User: The target is a 4'-phosphopantetheinyl transferase domain-containing protein from Pneumocystis: MIRGIGIDIVCTNRIIKIFERRRTFVEKFCKRILRIDEQNTRPDLNDKNRLIFWICTRWAAKEAAFKAINFKQKLRWKDIQICKYENNQPYIQLWNKGKQAEQMKLSISHDGDYVIAFVIW

The starting nanobody is: EVQLLESGGGEVQPGGSLRLSCAASGFLIDFYDTSWYRQAPGKQREWVSEIDGDGNTKYAESVKGRFTISRDNAKNTLYLQMSSLRAEDTAVYYCAKSETPDPDSKPGHWGQGTLVTVKP

Predicted complex (target, then binder):
Amino acid sequence: MIRGIGIDIVCTNRIIKIFERRRTFVEKFCKRILRIDEQNTRPDLNDKNRLIFWICTRWAAKEAAFKAINFKQKLRWKDIQICKYENNQPYIQLWNKGKQAEQMKLSISHDGDYVIAFVIW
Amino acid sequence: EVQLLESGGGEVQPGGSLRLSCAASGFLIDFYDTSWYRQAPGKQREWVSEIDGDGNTKYAESVKGRFTISRDNAKNTLYLQMSSLRAEDTAVYYCAKSETPDPDSKPGHWGQGTLVTVKP
Repeated sequence: MIRGIGIDIVCTNRIIKIFERRRTFVEKFCKRILRIDEQNTRPDLNDKNRLIFWICTRWAAKEAAFKAINFKQKLRWKDIQICKYENNQPYIQLWNKGKQAEQMKLSISHDGDYVIAFVIW
Repeated sequence: EVQLLESGGGEVQPGGSLRLSCAASGFLIDFYDTSWYRQAPGKQREWVSEIDGDGNTKYAESVKGRFTISRDNAKNTLYLQMSSLRAEDTAVYYCAKSETPDPDSKPGHWGQGTLVTVKP
């Protein structure tokens, strides 16, 4: 049974402007928002477009997960891990006090300047 | 659909105390940096205090030792406890949510404001 749904949209142009205005944005975002195993998937810093898309997908997915759970569980940014199956299908692994918890279904789409994430709990 | 609703403003004598509240919706208050700003008549809006996602607090020099920022995550509400109020604290007080969840992010959403008047 579906316990919740969440959707979020992120405009990549807005994030590009933040990145250009603040040189430390990527480092600080990764450190606060991403788990270490997510940080290890970061694209080459020289590939700006892939880097911004990578940030936007993780941000949108984590926001969508927050919305799907909607205060029914206490979550922090790092309690939510964006993962992929071998067939590249994305999903969310939740964490609770250092241990794997339940998984959530995740779908991501991108067109033009927008990334959208949809999460089912 | 981010909303920020300030309340708790009013008139108070110098040396008095007041507690402002900011009820947040559309985001979780402990996932973003949230802050208080104020704007006195005819002046620019100025930063007062901030609490980050980890609960670390910062204050403008003009309010250090007199104001305390806090939050109640269960109520999704930000607070500003003001004490030892002075005439120069008279302003409309606004709460704000950061544009992005990382540190050093600028305000991206604002409340409507609540008026604090300190009358001699």

What is the site like?

Reply: It is mostly helical, mixing basic target residues such as Arg21, Arg22, Lys28 and Arg32 with aromatics such as Phe29, Trp59, Phe71 and Trp77. Numbering runs sequentially along each chain, without an antibody scheme. All structures and binding outcomes here are computed, not measured.

User: The best design so far is our reference. In its CDR3, Glu99 touches target Ile18 and salt-bridges Arg21, while Thr100 touches target Trp59. Any binding penalty from lysine and aspartate in their respective places?

Reply: Yes, a large predicted penalty, with no reliable pose. Lysine probably meets repulsion from the arginine, though either swap could be responsible.

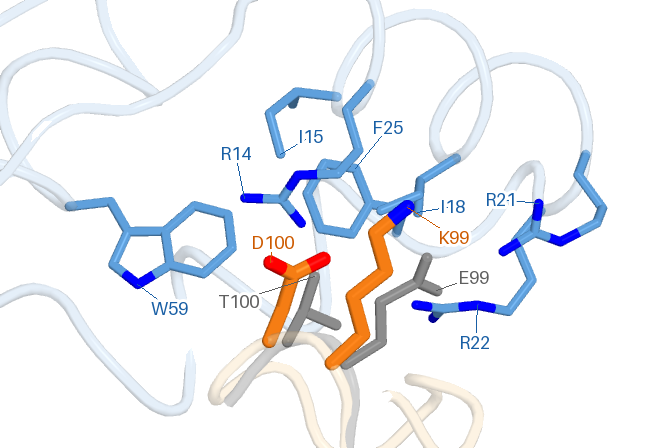
Lys99 and Asp100 overlaid on the reference pose near target Arg21 and Trp59, with old side chains gray, new ones orange and target residues blue. The close-ups each come from a single predicted structure, whose polar contacts are dashed; the text counts only contacts that most of the models share.

User: Binder Asp102 salt-bridges target Arg22 and touches Phe25, Lys28 and Phe29. True or false: tyrosine there, with serine in place of Glu99, would favor binding.

Reply: False; predicted binding is far worse. No convincing complex forms, perhaps because two acids facing arginines disappear.

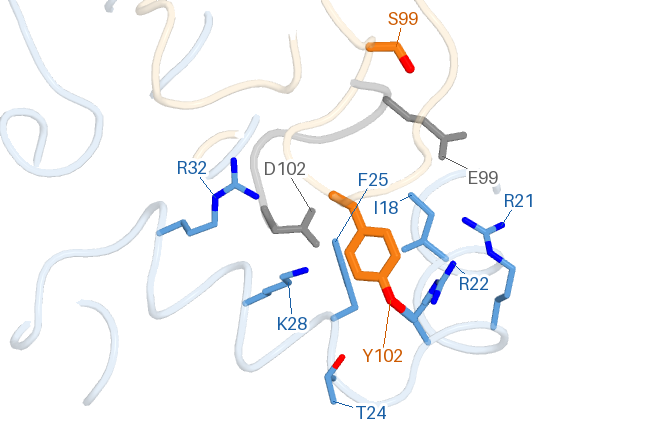
Ser99 and Tyr102 with target Arg21, Arg22 and Phe25.

User: Does glutamine in place of Glu99, alone, raise, lower or preserve binding?

Reply: It lowers predicted binding sharply and leaves the pose uncertain. Glutamine is similar in size but neutral, suggesting that the charge matters.

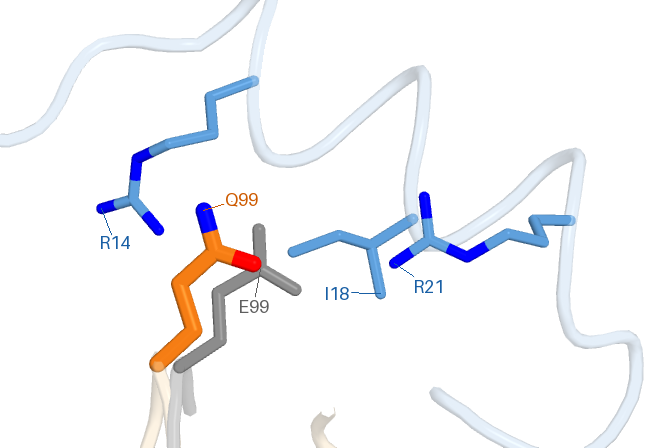
Gln99 overlaid on the reference pose near target Arg14, Ile18 and Arg21.

User: Binder Pro103 rests against target Lys28 and Arg32, its backbone hydrogen-bonding to Arg22. Is tryptophan there bad news?

Reply: Yes, very bad news for predicted binding. The mutant lacks a dependable pose; the loop may need proline's compact rigidity.

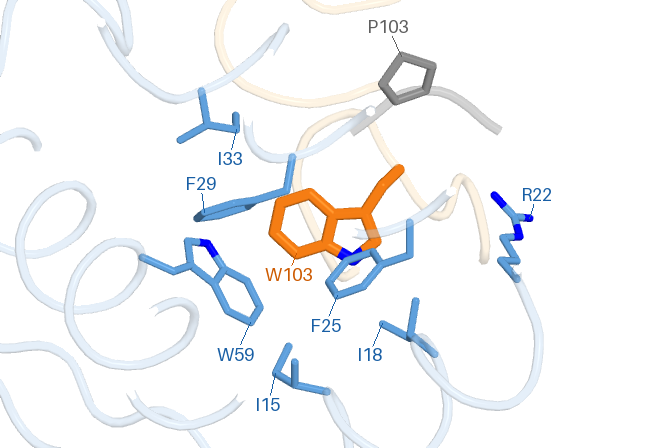
Trp103 with target Phe25, Phe29 and Trp59.

User: In CDR1, Leu28 touches target Phe71. Does tyrosine in its place weaken or strengthen the grip?

Reply: It strengthens the predicted grip, and this mutant becomes the reference. Tyr28 keeps that contact, reaches target Phe66 and hydrogen-bonds to Phe71's backbone. A hydroxyl-tipped ring seems to suit aromatics beside an accessible backbone.

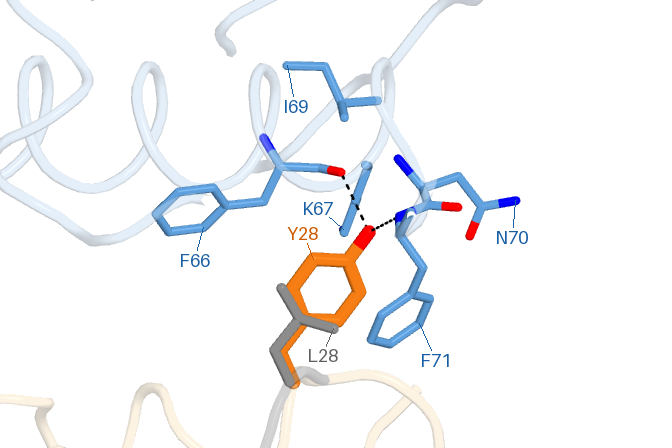
Tyr28 with target Phe66 and Phe71.

User: Binder Pro101 nestles among target Phe29, Ile33, Trp59 and Trp77, with a backbone hydrogen bond to Arg32. Any penalty from leucine in place of both Pro101 and Tyr28?

Reply: Yes, a heavy computed penalty, without a trustworthy pose. Tyrosine's hydroxyl is gone, and leucine may fit proline's pocket poorly.

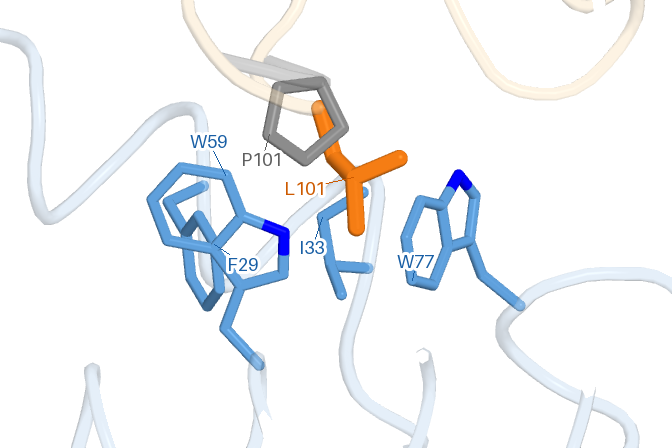
Leu101 overlaid on the reference pose among target Phe29, Ile33, Trp59 and Trp77.

User: True or false: leucine in place of Pro101, with glutamate in place of Asp102, the partner of target Arg22, would favor binding.

Reply: False; it is predicted to disfavor binding strongly, and placement is unresolved. Charge is conserved, so shape is the likelier problem.

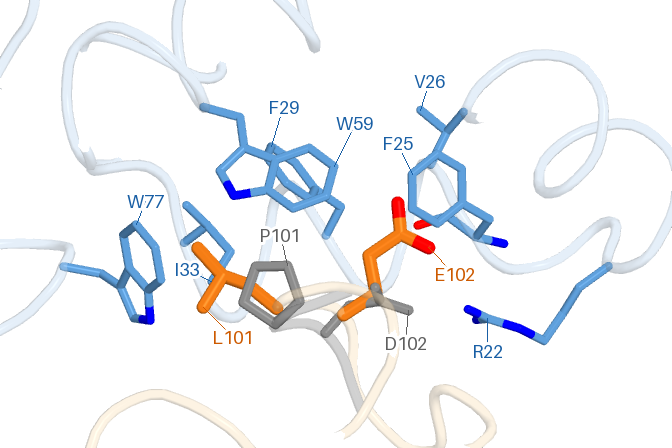
Leu101 and Glu102 overlaid on the reference pose near target Arg22, Phe29 and Trp59.

User: CDR1's Asp33 salt-bridges target Arg32, which CDR2's Asp52 only grazes in the reference. What do phenylalanine in place of Asp33 and tyrosine in place of Asp52 do to binding?

Reply: They lower it in the prediction. Neither ring finds a steady partner, binder Pro101 and Pro103 lose interactions with Arg32, and Asp102 leaves target Phe25. The acids may hold that arginine in position for CDR3.

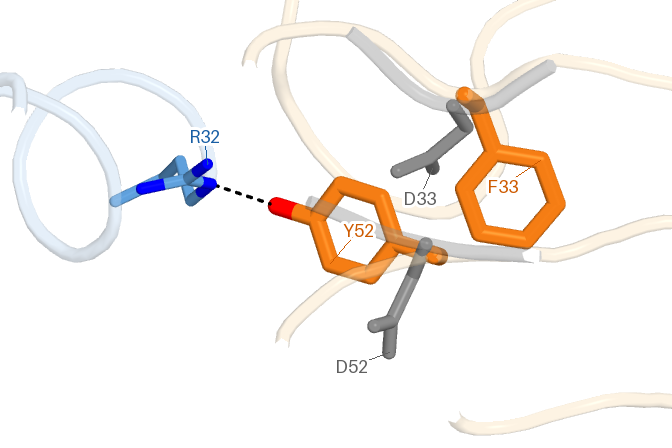
Phe33 and Tyr52 with target Arg32.

User: Is tryptophan in place of Glu99, beside target Ile18 and Arg21, bad news?

Reply: Yes, expected binding falls steeply, and no clear pose emerges. Hydrophobic bulk apparently cannot replace the negative charge.

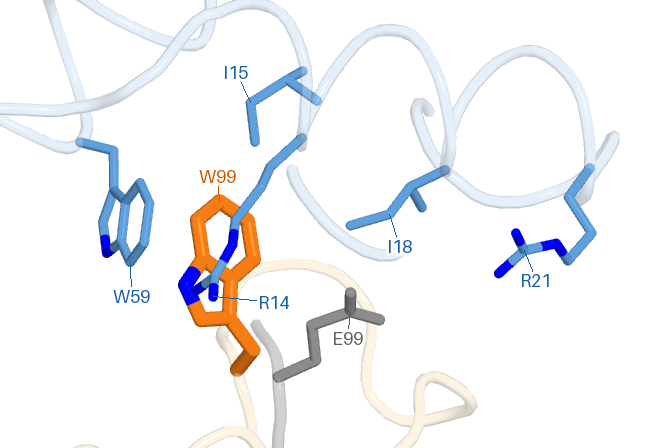
Trp99 with target Arg14, Ile18 and Arg21.

User: Does glutamine in place of Pro103, against target Lys28 and Arg32, loosen or tighten the grip?

Reply: It loosens the modelled grip. Glutamine only brushes those residues and Arg22. Binder Thr100 gains target Ile18, but Asp102 loses target Phe29, suggesting that the loop shifts without proline.

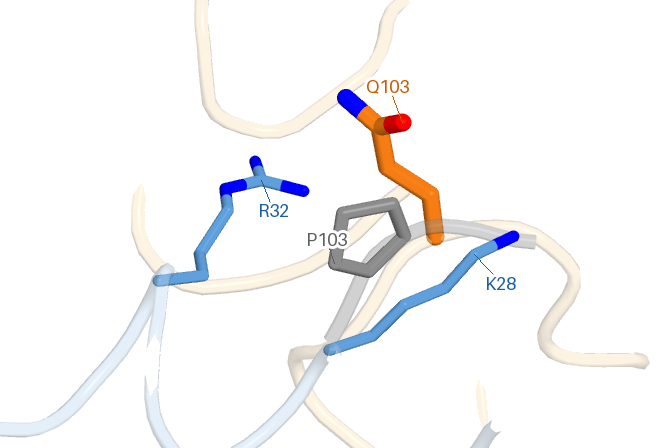
Gln103 with target Lys28 and Arg32.

User: Binder Asp104 salt-bridges target Lys28, and Ser105 skims target Arg22. Any penalty from glutamine and tryptophan in their respective places?

Reply: Yes, a large one is predicted, with no settled pose. Lost charge, added bulk or both could explain it.

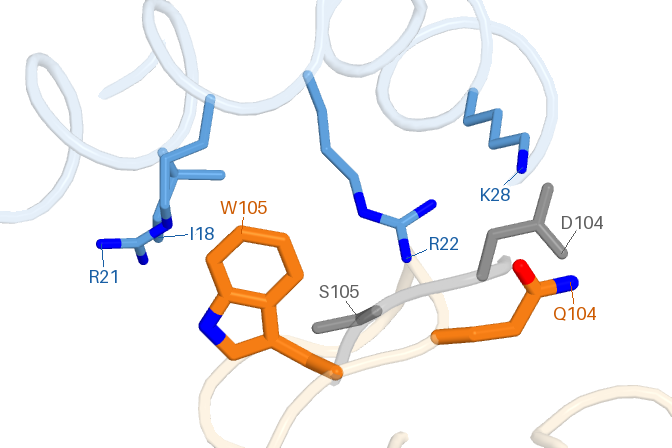
Gln104 and Trp105 with target Arg22 and Lys28.

User: True or false: tyrosine in place of Asp52 and threonine in place of Pro103, both near target Arg32, would favor binding.

Reply: False; computed binding is much worse. Tyr52 has no stable contact, Thr103 hardly reaches Arg32, and binder Asp102 loses target Phe25 and Phe29, although Thr100 gains target Ile18. Again, loop shape may suffer.

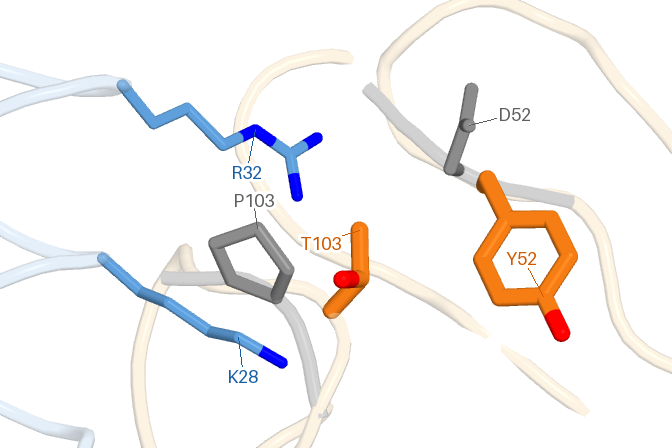
Tyr52 and Thr103 with target Lys28 and Arg32.

User: Near target Arg21 and Arg22, do proline in place of Glu99 and threonine in place of Ser105 raise, lower or preserve binding?

Reply: They lower predicted binding greatly, leaving no credible pose. Losing the acid is a plausible cause, and proline may also distort the backbone.

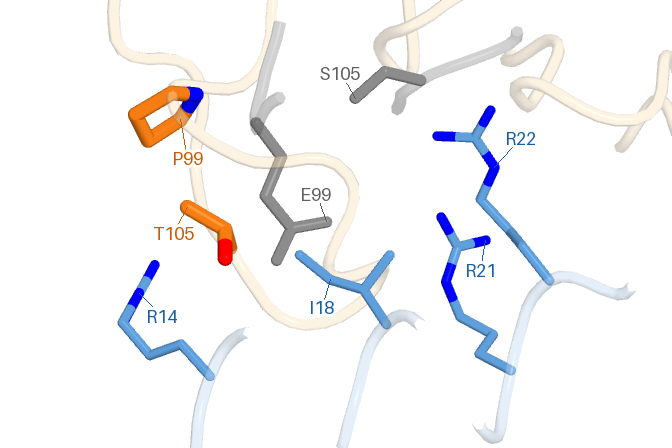
Pro99 and Thr105 with target Arg21 and Arg22.

User: Is it bad news to put arginine in place of Glu99, facing target Arg21, and phenylalanine in place of Pro101, in the hydrophobic pocket?

Reply: Yes, predicted binding is far weaker. The pose is unreliable, so charge repulsion and crowding remain inferences.

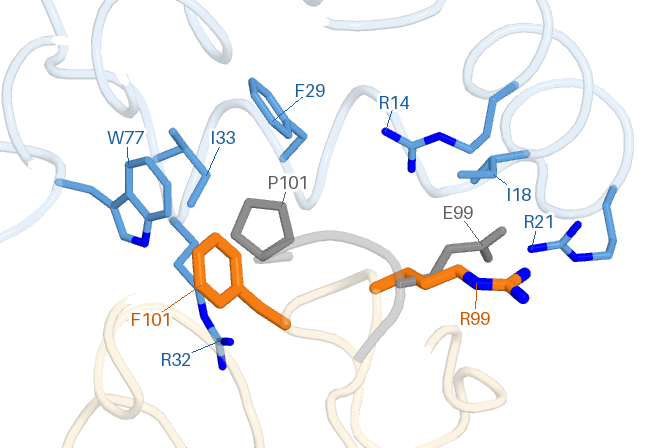
Arg99 and Phe101 overlaid on the reference pose near target Arg21, Phe29 and Trp77.

User: Binder Lys106 sits near the like-charged target Arg21. Does glutamate there, with leucine in place of Pro101, weaken or strengthen the grip?

Reply: It greatly weakens the expected grip, and the docking is uncertain. Glutamate ought to relieve repulsion, so suspicion falls on Leu101, though this mutant cannot separate them.

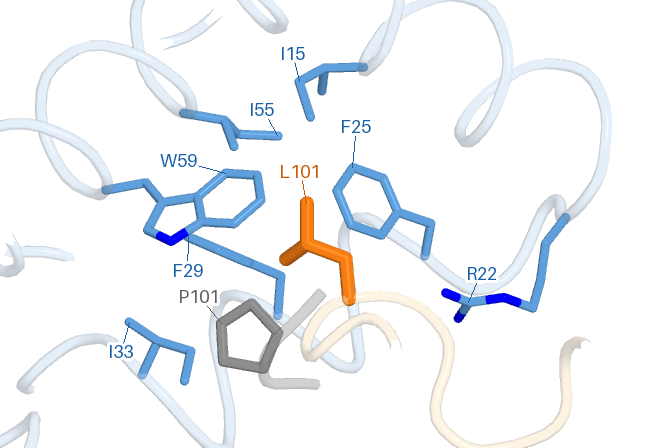
Leu101 overlaid on the reference pose near target Phe29, Ile33 and Trp59.

User: CDR1's Phe31 touches target Phe66, Leu75 and Trp77, with a backbone hydrogen bond to Trp77. Any penalty from valine there, plus glutamate in place of Asp102 beside target Arg22?

Reply: None; it's a large predicted bonus, and both swaps enter the reference. Val31 keeps the hydrogen bond and touches target Phe66, Arg76 and Trp77. Glu102 retains aspartate's partners, while binder Glu99 gains a salt bridge to target Arg14. A smaller hydrophobe and a longer acid may seat the loops better, but neither earns the credit alone.

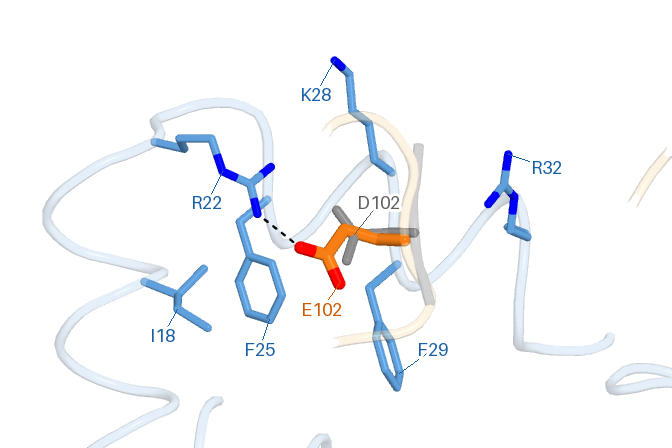
Glu102 with target Arg22, Phe25, Lys28 and Phe29.

User: Binder Tyr28 contacts target Phe66 and Phe71. True or false: leucine in its place would now favor binding.

Reply: False; modelled binding drops sharply. Leucine touches both rings but loses the hydrogen bond to Phe71, and binder Asp30 and Gly53 lose backbone hydrogen bonds to target Arg76. Tyrosine may anchor this whole edge.

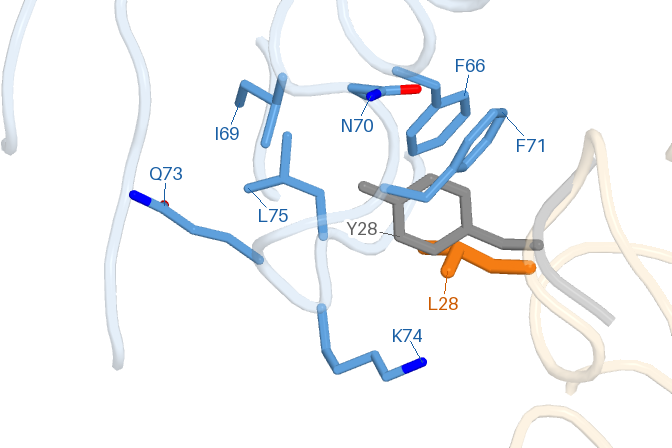
Leu28 with target Phe66, Phe71 and Leu75.

User: CDR2's Thr57 has no consistent target contact. Does isoleucine in its place raise, lower or preserve binding?

Reply: It raises predicted binding, and the swap is kept. Ile57 makes no steady contact either, so any effect seems indirect. Binder Asp52 and Asp54 gain salt bridges to target Arg32, with Asp54 giving up target Arg76.

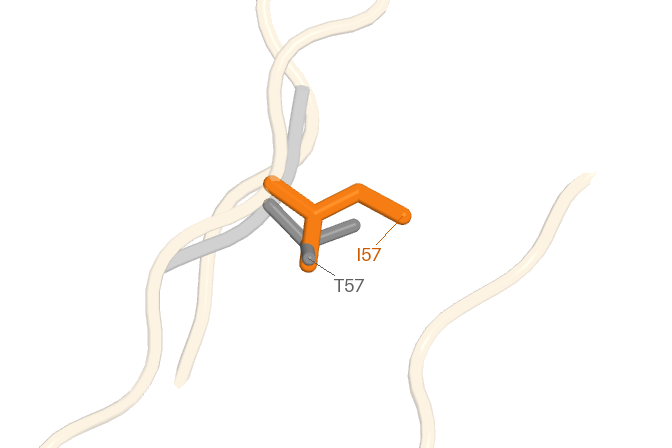
Ile57, with no target residue near enough to draw.

User: Which design is best overall?

Reply: The mutant carrying Tyr28, Val31, Ile57 and Glu102, predicted to bind far better than the start, with a confidently modelled interface: EVQLLESGGGEVQPGGSLRLSCAASGFYIDVYDTSWYRQAPGKQREWVSEIDGDGNIKYAESVKGRFTISRDNAKNTLYLQMSSLRAEDTAVYYCAKSETPEPDSKPGHWGQGTLVTVKP

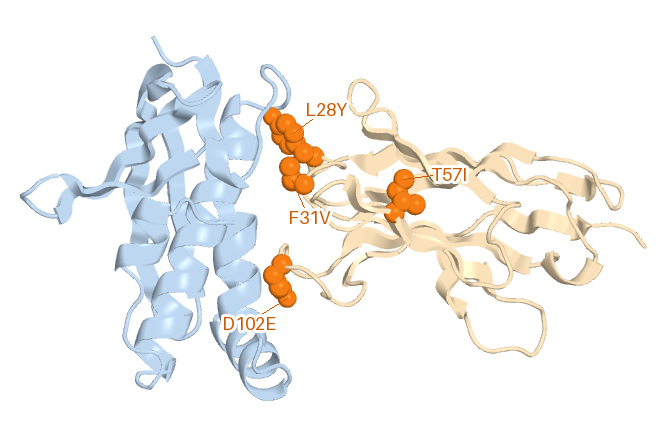
The final complex, target pale blue and binder pale orange, with side chains that differ from the start as orange spheres.

User: What does this target want from a binder?

Reply: The predictions favor acids facing its basic residues: binder Glu99 for target Arg14 or Arg21, Glu102 for Arg22, Asp104 for Lys28, and Asp33, Asp52 and Asp54 around Arg32.

Against its aromatic surface, they favor binder Tyr28's ring and hydroxyl, compact Val31 when accompanied by Glu102, and Pro101 in the hydrophobic pocket. Binder Tyr32, never varied, hydrogen-bonds to target Trp59 and Glu63. Pro103 probably shapes CDR3, and Ile57 appears to help from outside the interface.

They disfavor removing the binder's charge at 99, replacing Pro103 or returning to leucine at 28. Larger residues at 101, aromatics at 33 and 52, and glutamine at 104 with tryptophan at 105 also look best avoided, though that evidence comes only from paired swaps.